User: The target is a bacterial L-rhamnose mutarotase: MEIRNQESRISNSQEQSMFSRGLCMKLRPGCYAEYKRYHDELWPELAKSMSDNDVSMAIFRHGDRLFLHTAAPSEEHWARSRNVDVLDKWHEVMKALLETDENGEIIFDDLETAFEFGIFKD

The starting design is a 93-residue minibinder: SKYLEKQIKEINKKHKVFQKKLKKYKKKAEEKGDEELAKEIEELIEEVSKLYSKFQEAVKEGASSSKVERLANSLIILFYKGLRLIRKVLKPQ

Predicted structure:
């Protein structure tokens, strides 16, 4: 978040670009089918947290890598959607399906933004 | 993870800038005679300070990524509350 830029837009802006983020994860061997099943049958509390905060998300697979793109009206909407207890439980389930570091935490790689257009452009 | 490390760095950077801005705009609210808005800004400065201290302790103690991320997200929510208060200072009467 760039507070300086936000001040300028706040003064006059009635239109703001969407917040978006890209992440990469790695599947453990043989885990895609179960990973997909958990998402096809997404826990209602997670779905509600995202829909209540206007969060959109798509996850794409290439090999053993998963590429996540998420969008929301602001970083605040994103932060609120993730500030829920059920997400902690969800991550514990996901640790069995996704590669973790030496401390047992899921490895999320931040994806560098190469290009934005339309609703994502500042 | 690399994502969490980036979030920590961004929170630390944003917190420094944010506190300076809130103090600046508290003074501007006082100069405009809006004592209620100045008080709201001061209360937010204190709330952010307390939460940031908890965040720093969690990072230093090696708390779970879930706990650190929850504190980071709570701080982001407060930063946006601050932007809304700044908007109020900037609006003409």
């Amino acid at each position: 978040m760039e507070i300086r830029n936000q001040e300028s837009r706040i003064s006059n802006s009635q239109e703001q670009s969407m917040f978006s983020r890209g992440l990469c994860m790695k599947l453990r061997p043989g885990c895609y089918a179960e990973y997909k099943r958990y998402h096809d049958e997404l826990w209602p509390e997670l779905a509600k947290s995202m829909s209540d905060n206007d969060v959109s998300m798509a996850i794409f697979r290439h090999g053993d890598r998963l590429f996540l793109h998420t969008a929301a009206p602001s970083e605040e909407h994103w932060a609120r959607s993730r500030n829920v207890d059920v997400l902690d439980k969800w991550h514990e389930v996901m640790k069995a399906l996704l590669e973790t570091d030496e401390n047992g935490e899921i490895i999320f790689d931040d994806l560098e933004t190469a290009f934005e257009f339309g609703i994502f452009k500042d | 993870s690399k994502y969490l490390e980036k979030q920590i760095k961004e929170i630390n950077k944003k917190h420094k800038v944010f506190q300076k801005k809130l103090k600046k705009y508290k003074k501007k609210a006082e100069e405009k005679g809006d004592e209620e808005l100045a008080k709201e800004i001061e209360e937010l400065i204190e709330e952010v300070s307390k939460l940031y201290s908890k965040f720093q302790e969690a990072v230093k103690e090696g708390a779970s990524s879930s706990k650190v991320e929850r504190l980071a997200n709570s701080l982001i929510i407060l930063f946006y509350k601050g932007l809304r208060l700044i908007r109020k200072v900037l609006k003409p009467q």

Where does it sit on the target?

Reply: The binder's helix 3 lies along the target's mostly helical stretch from E75 to D88, where charged and polar side chains surround a small A79. Binder helix 1 reaches the target's N-terminal helix, strand residues R21 and L23, and the loop around F108 and D110. All structures and outcomes here are computed, with no measurement behind them. Each candidate is compared with the template, meaning the best design so far.

User: What does K21L+R70M+N73Y do?

Reply: Predicted affinity falls sharply. In the template, binder K21 forms a salt bridge with target E7, binder R70 pairs with target D85 and D88, and binder N73 rests against target A79. The candidate removes both charges and adds a bulky ring. It cannot be placed reliably, so its new contacts are unknown.

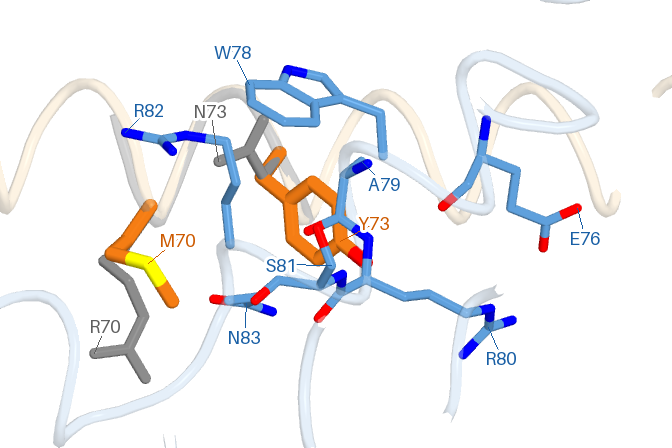
R70M and N73Y are laid onto the template's pose, with old side chains gray, new ones orange and target residues, including A79, R82 and N83, blue. The close-ups each come from a single predicted structure, whose polar contacts are dashed; the text counts only contacts that most of the models share.

User: And K21D+R70D+L90F?

Reply: This candidate is predicted to bind far worse. Its pose is uncertain, but the aspartates would face the target's acidic E7, D85 and D88, plausibly turning attraction into repulsion. Binder L90 has no stable contact to lose.

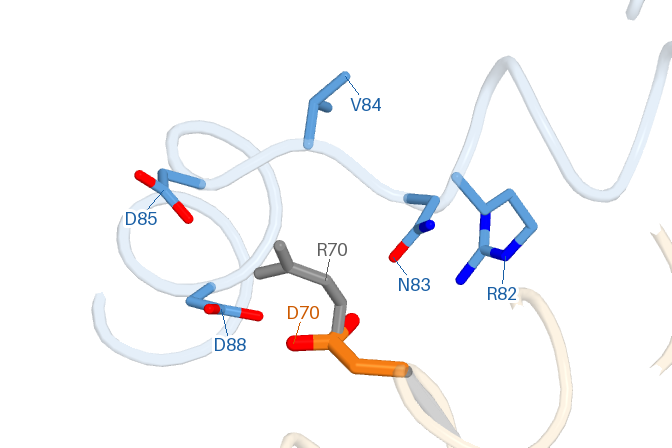
R70D is overlaid on the template's pose near target N83, D85 and D88.

User: How does N73I+I77F+L83E fare?

Reply: It is predicted to be severely damaging. In the template, binder N73 and I77 cover target A79, with I77 also meeting target R80, while binder L83 touches target Q6 and I10. No dependable pose emerges to separate the effects of these edits.

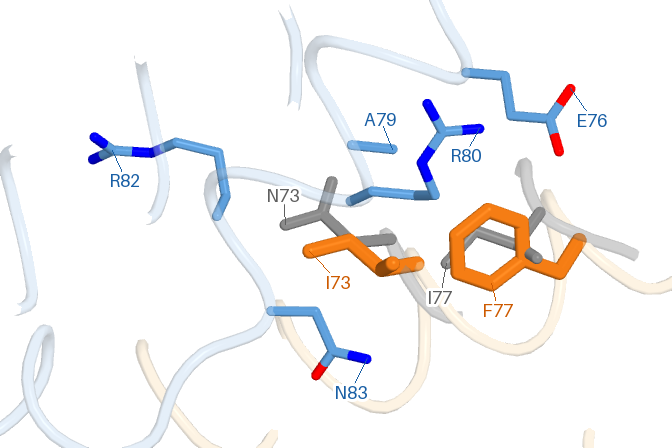
I77F and N73I appear with target A79, R80 and N83.

User: What about N73I+F79L?

Reply: Predicted affinity falls steeply, and the binder has no clear placement. Binder F79 makes no lasting target contact in the template, so suspicion rests on N73I, though F79L could affect the binder's own fold.

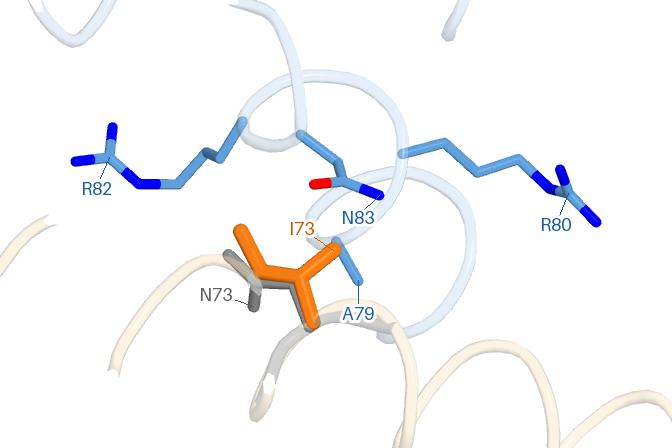
N73I is laid onto the template's pose beside target A79, R82 and N83.

User: What happens with K14L+R84H+R87F?

Reply: Much worse binding is predicted. Binder K14 and R84 form salt bridges with target E75 and E76 respectively, while binder R87 only grazes target Q16. Losing positive charge beside those glutamates is a likely cause, although there is no trustworthy pose to confirm it.

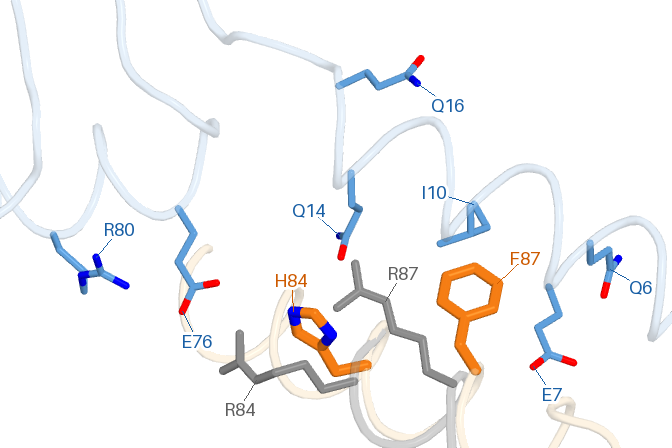
R84H and R87F are shown with target residues including Q16, E76 and R80.

User: And N73I alone?

Reply: Even alone, it is predicted to be highly damaging, leaving no reliable pose. It could therefore account for the earlier losses that include it. Binder N73's contact with target A79 does not explain such sensitivity; perhaps the spot suits a compact polar amide better than a branched or bulky hydrophobic group.

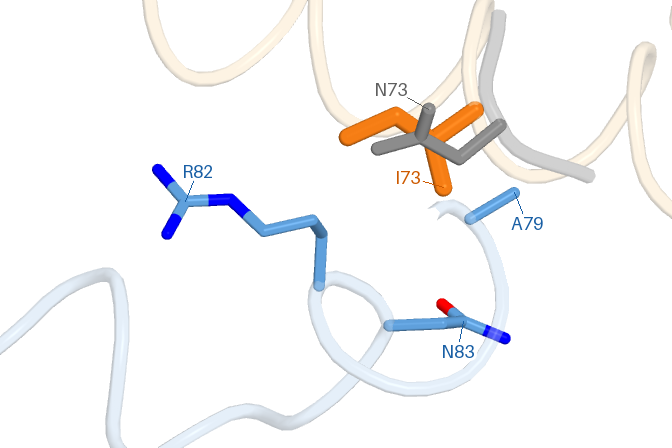
N73I is shown beside target A79, R82 and N83.

User: What does E69K+R70I+L83R give?

Reply: Predicted affinity falls a long way. The edits reverse binder E69's charge, which pairs with target R82, remove binder R70's charge beside target D85 and D88, and put a charge near target I10. The complex is too uncertain to show which matters most.

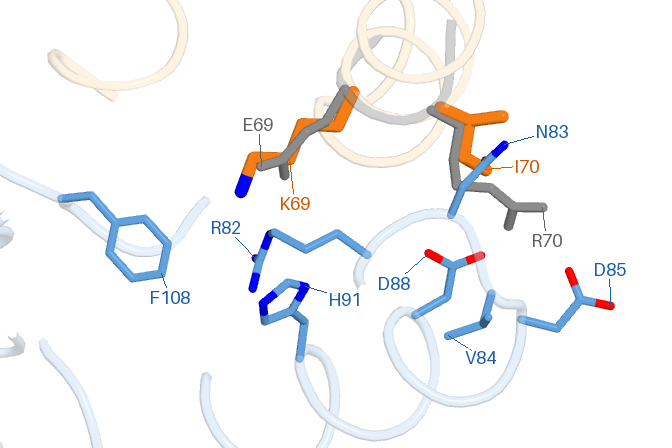
R70I and E69K are overlaid on the template's pose near target R82, D85 and D88.

User: How about K2E+Y80P+R84L?

Reply: The candidate is predicted to bind far worse and finds no convincing placement. It gives up binder Y80, which lies against target E75 and E76, and binder R84, which pairs with that E76. Proline may also distort helix 3. Binder K2 makes only glancing contact in the template.

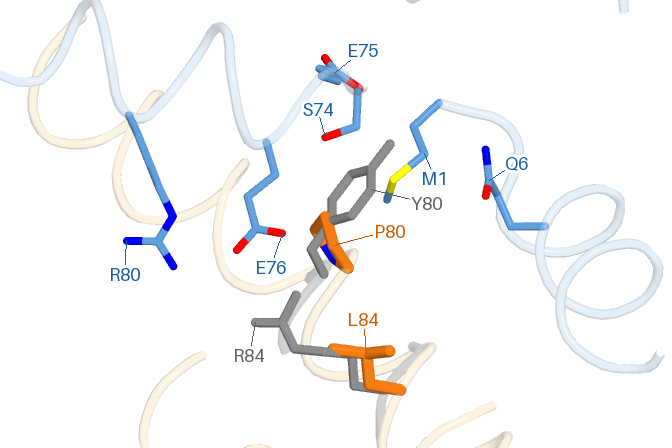
Y80P and R84L are laid onto the template's pose by target E75, E76 and R80.

User: And K2V+Y3E+K14L?

Reply: These edits are predicted to be very damaging. Binder Y3 nestles among target R21, L23 and F108, and glutamate would probably be a poor substitute for its ring. K14L also removes the charge that pairs with target E75. With the pose unresolved, neither explanation is certain.

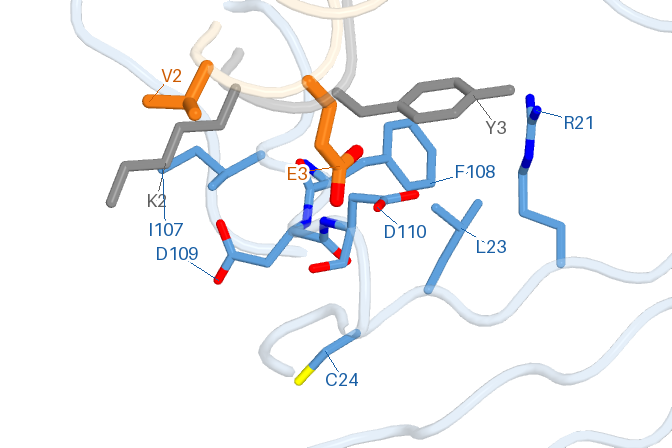
Y3E and K2V are overlaid on the template's pose near target R21, L23 and F108.

User: What does S66N do?

Reply: Predicted affinity rises, and this candidate becomes the template. Binder S66 hydrogen-bonds to target D88, whereas the asparagine rests against D88 and hydrogen-bonds to target H91. The longer amide seems to reach further along this target helix while staying polar.

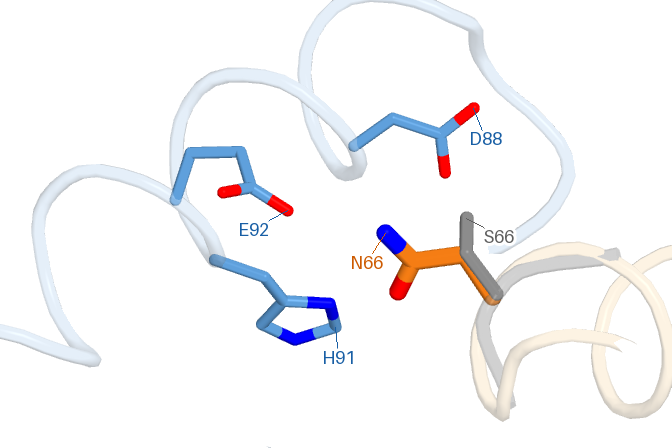
S66N appears with target D88, H91 and E92.

User: What about K14R+S65T+R87I?

Reply: It is predicted to bind worse, so the template stays. Binder R14 keeps the salt bridge with target E75 but loses lysine's contact with target M1. Binder T65 hydrogen-bonds to target E105 where serine lay against it, and binder I87 makes no consistent contact. Elsewhere, binder Y80 gains a hydrogen bond to target E75, but binder Y3 loses its backbone bond with target F108 and binder K6 its packing against target D110. Loosening at that loop may outweigh the gains.

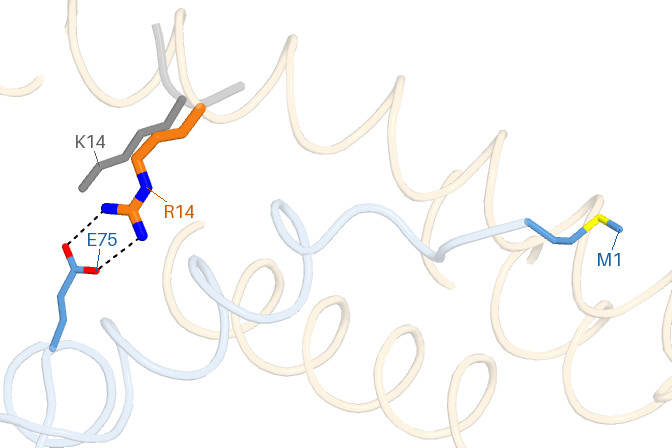
K14R is shown with target M1 and E75.

User: And Y80K+I86V?

Reply: Predicted affinity falls heavily, with no credible pose. Binder Y80 covers target M1, E75 and E76, while binder I86 merely brushes target I10. Lysine might seem suited to the glutamates, but the result suggests that the ring's broad surface matters more, although Y80K is not tested alone.

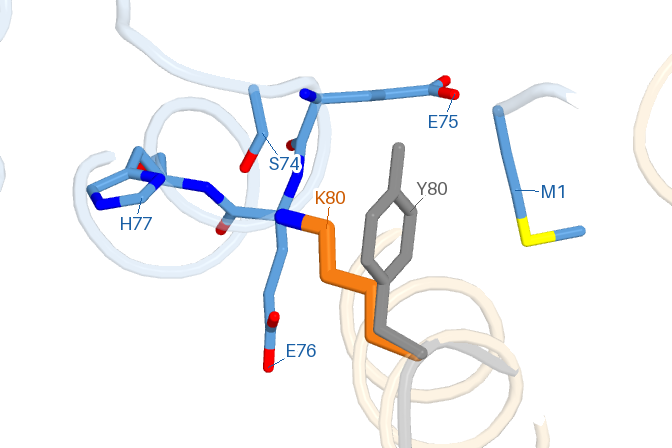
Y80K is laid onto the template's pose beside target M1, E75 and E76.

User: How does K2S+K6R+S65N fare?

Reply: It is predicted to be advantageous, and all three edits join S66N in the template. Binder K2 hardly reaches target F108, whereas S2 hydrogen-bonds to the backbone of target D110. Binder R6 keeps lysine's salt bridge with D110 and adds packing against target R21, despite their like charges. Binder N65 still lies against target E105 and adds a backbone hydrogen bond to it. Elsewhere, binder Y3 bonds to target W78 and binder R87 meets target I10. A firmer hold on the target's loop may explain the gain, but no single edit can be credited.

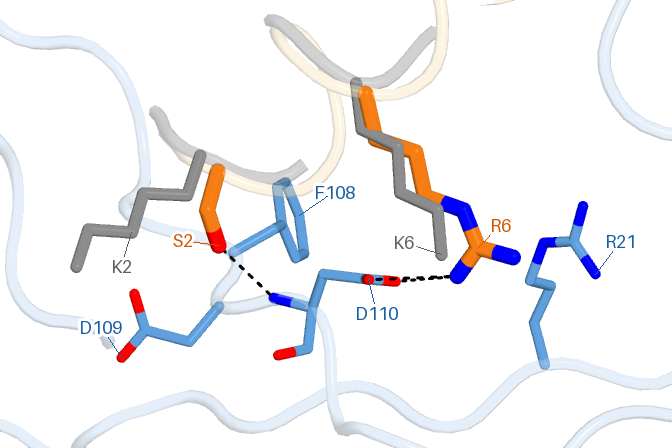
K6R and K2S appear with target R21, F108, D109 and D110.

User: What happens with N65S+R84K?

Reply: Predicted affinity falls. Back as serine, binder residue 65 loses its backbone hydrogen bond and nearly all contact with target E105. Binder K84 preserves the salt bridge with target E76, so the reversion looks the likelier cause.

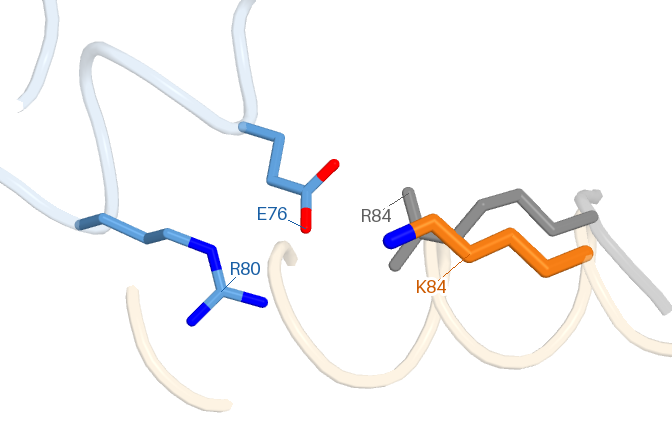
R84K is shown beside target E76 and R80.

User: And N65S+N73I+I76S?

Reply: Far worse binding is predicted, with no settled pose. N73I is already predicted to be damaging alone in the starting design. Here the candidate also gives up binder N65 at target E105 and shrinks binder I76, which sits against target E75 and A79.

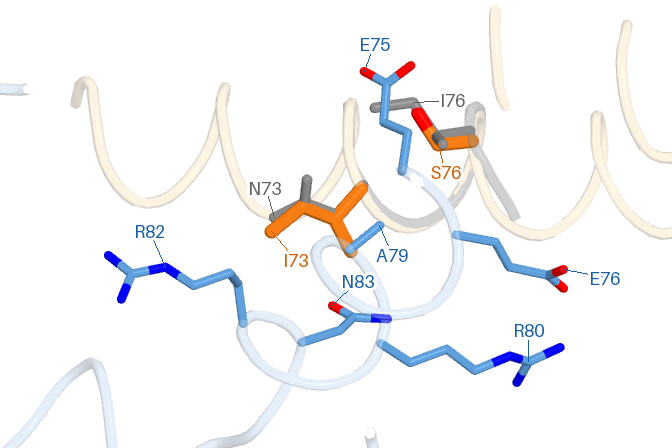
I76S and N73I are overlaid on the template's pose near target E75, A79 and N83.

User: What does L83I do?

Reply: It is predicted to be tolerated, leaving affinity about level, and the template keeps leucine. Binder L83 touches target I3 and Q6, while isoleucine makes no persistent contact. That packing apparently contributes little.

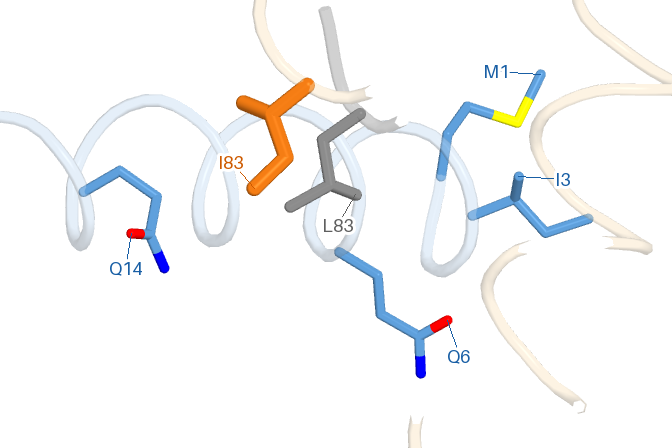
L83I appears with target M1, I3, Q6 and Q14.

User: How about E10W+F18W?

Reply: The pair is predicted to be damaging. Binder E10 pairs with target R21 while lying near the like-charged target E75. Tryptophan trades that salt bridge for packing and a hydrogen bond with E75. Binder W18 reaches target I10, where F18 has no regular contact, but binder R87 loses its own hold on I10. The new contacts seem not to repay those lost.

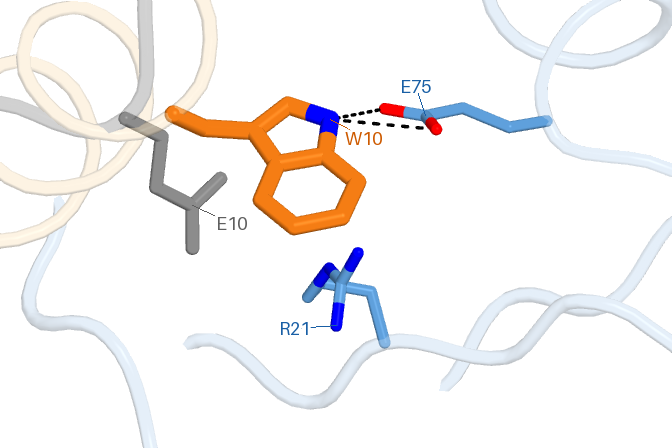
E10W is shown with target R21 and E75.

User: And F18I+E69R?

Reply: Predicted affinity rises, and both edits enter the template. Binder I18 gains packing against target I3. Binder R69 gives up glutamate's salt bridge with target R82 and lies against target H91. Elsewhere, binder K14 meets target I3, binder K24 pairs with target E7, and binder Y3 gains contact with target D110 while losing its bond to target W78. Helix 1 may sit better against the target's N-terminal helix, though neither edit is isolated. The outcome also suggests that positive charge at binder position 69 need not be what undermines E69K+R70I+L83R.

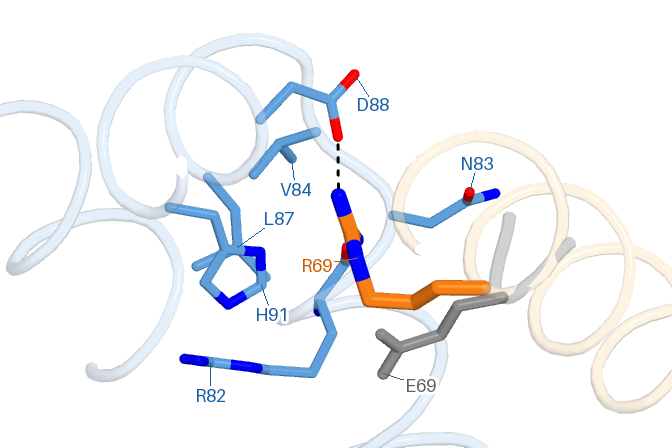
E69R appears with target residues including R82, D88 and H91.

User: Which design is best overall?

Reply: The one carrying K2S+K6R+F18I+S65N+S66N+E69R, which has a confidently modelled interface and is predicted to bind far better than the start: SSYLERQIKEINKKHKVIQKKLKKYKKKAEEKGDEELAKEIEELIEEVSKLYSKFQEAVKEGASNNKVRRLANSLIILFYKGLRLIRKVLKPQ

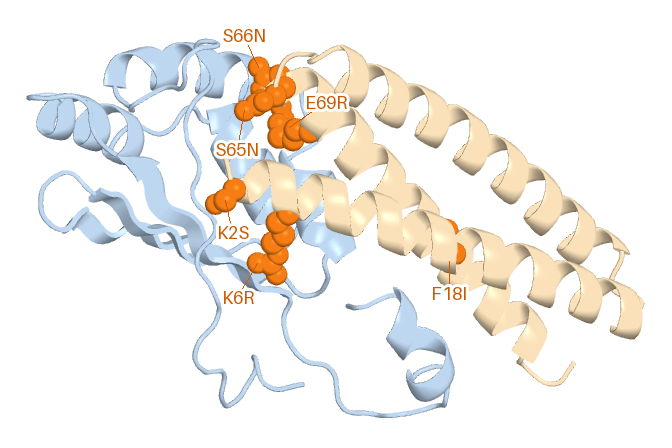
The whole final complex shows the target in pale blue and the binder in pale orange, with side chains that differ from the start as orange spheres.

User: What does this target want from a binder?

Reply: On binder helix 3, the predictions favor asparagine at 66, reaching target H91, and asparagine over isoleucine at 73, beside target A79. Both preferences rest on single edits. Combined edits point less directly to asparagine at 65 for target E105, arginine at 69 for target H91, arginine at 70 for target D85 and D88, and an aromatic ring at 80 with a positive charge at 84 for target E75 and E76. Binder I76 and I77 supply nonpolar packing, while position 83 accepts leucine or isoleucine.

On helix 1, they favor serine at 2, tyrosine at 3 and arginine at 6 against the target's F108 to D110 loop, and isoleucine at 18 against target I3. Binder E10, K14 and K21 complement the charges of target R21, E75 and E7 respectively.

The predictions weigh against removing or reversing the positive charges that face the target's acidic residues, replacing the binder's Y3 or Y80, and putting hydrophobic bulk at binder position 73 or tryptophans at both 10 and 18.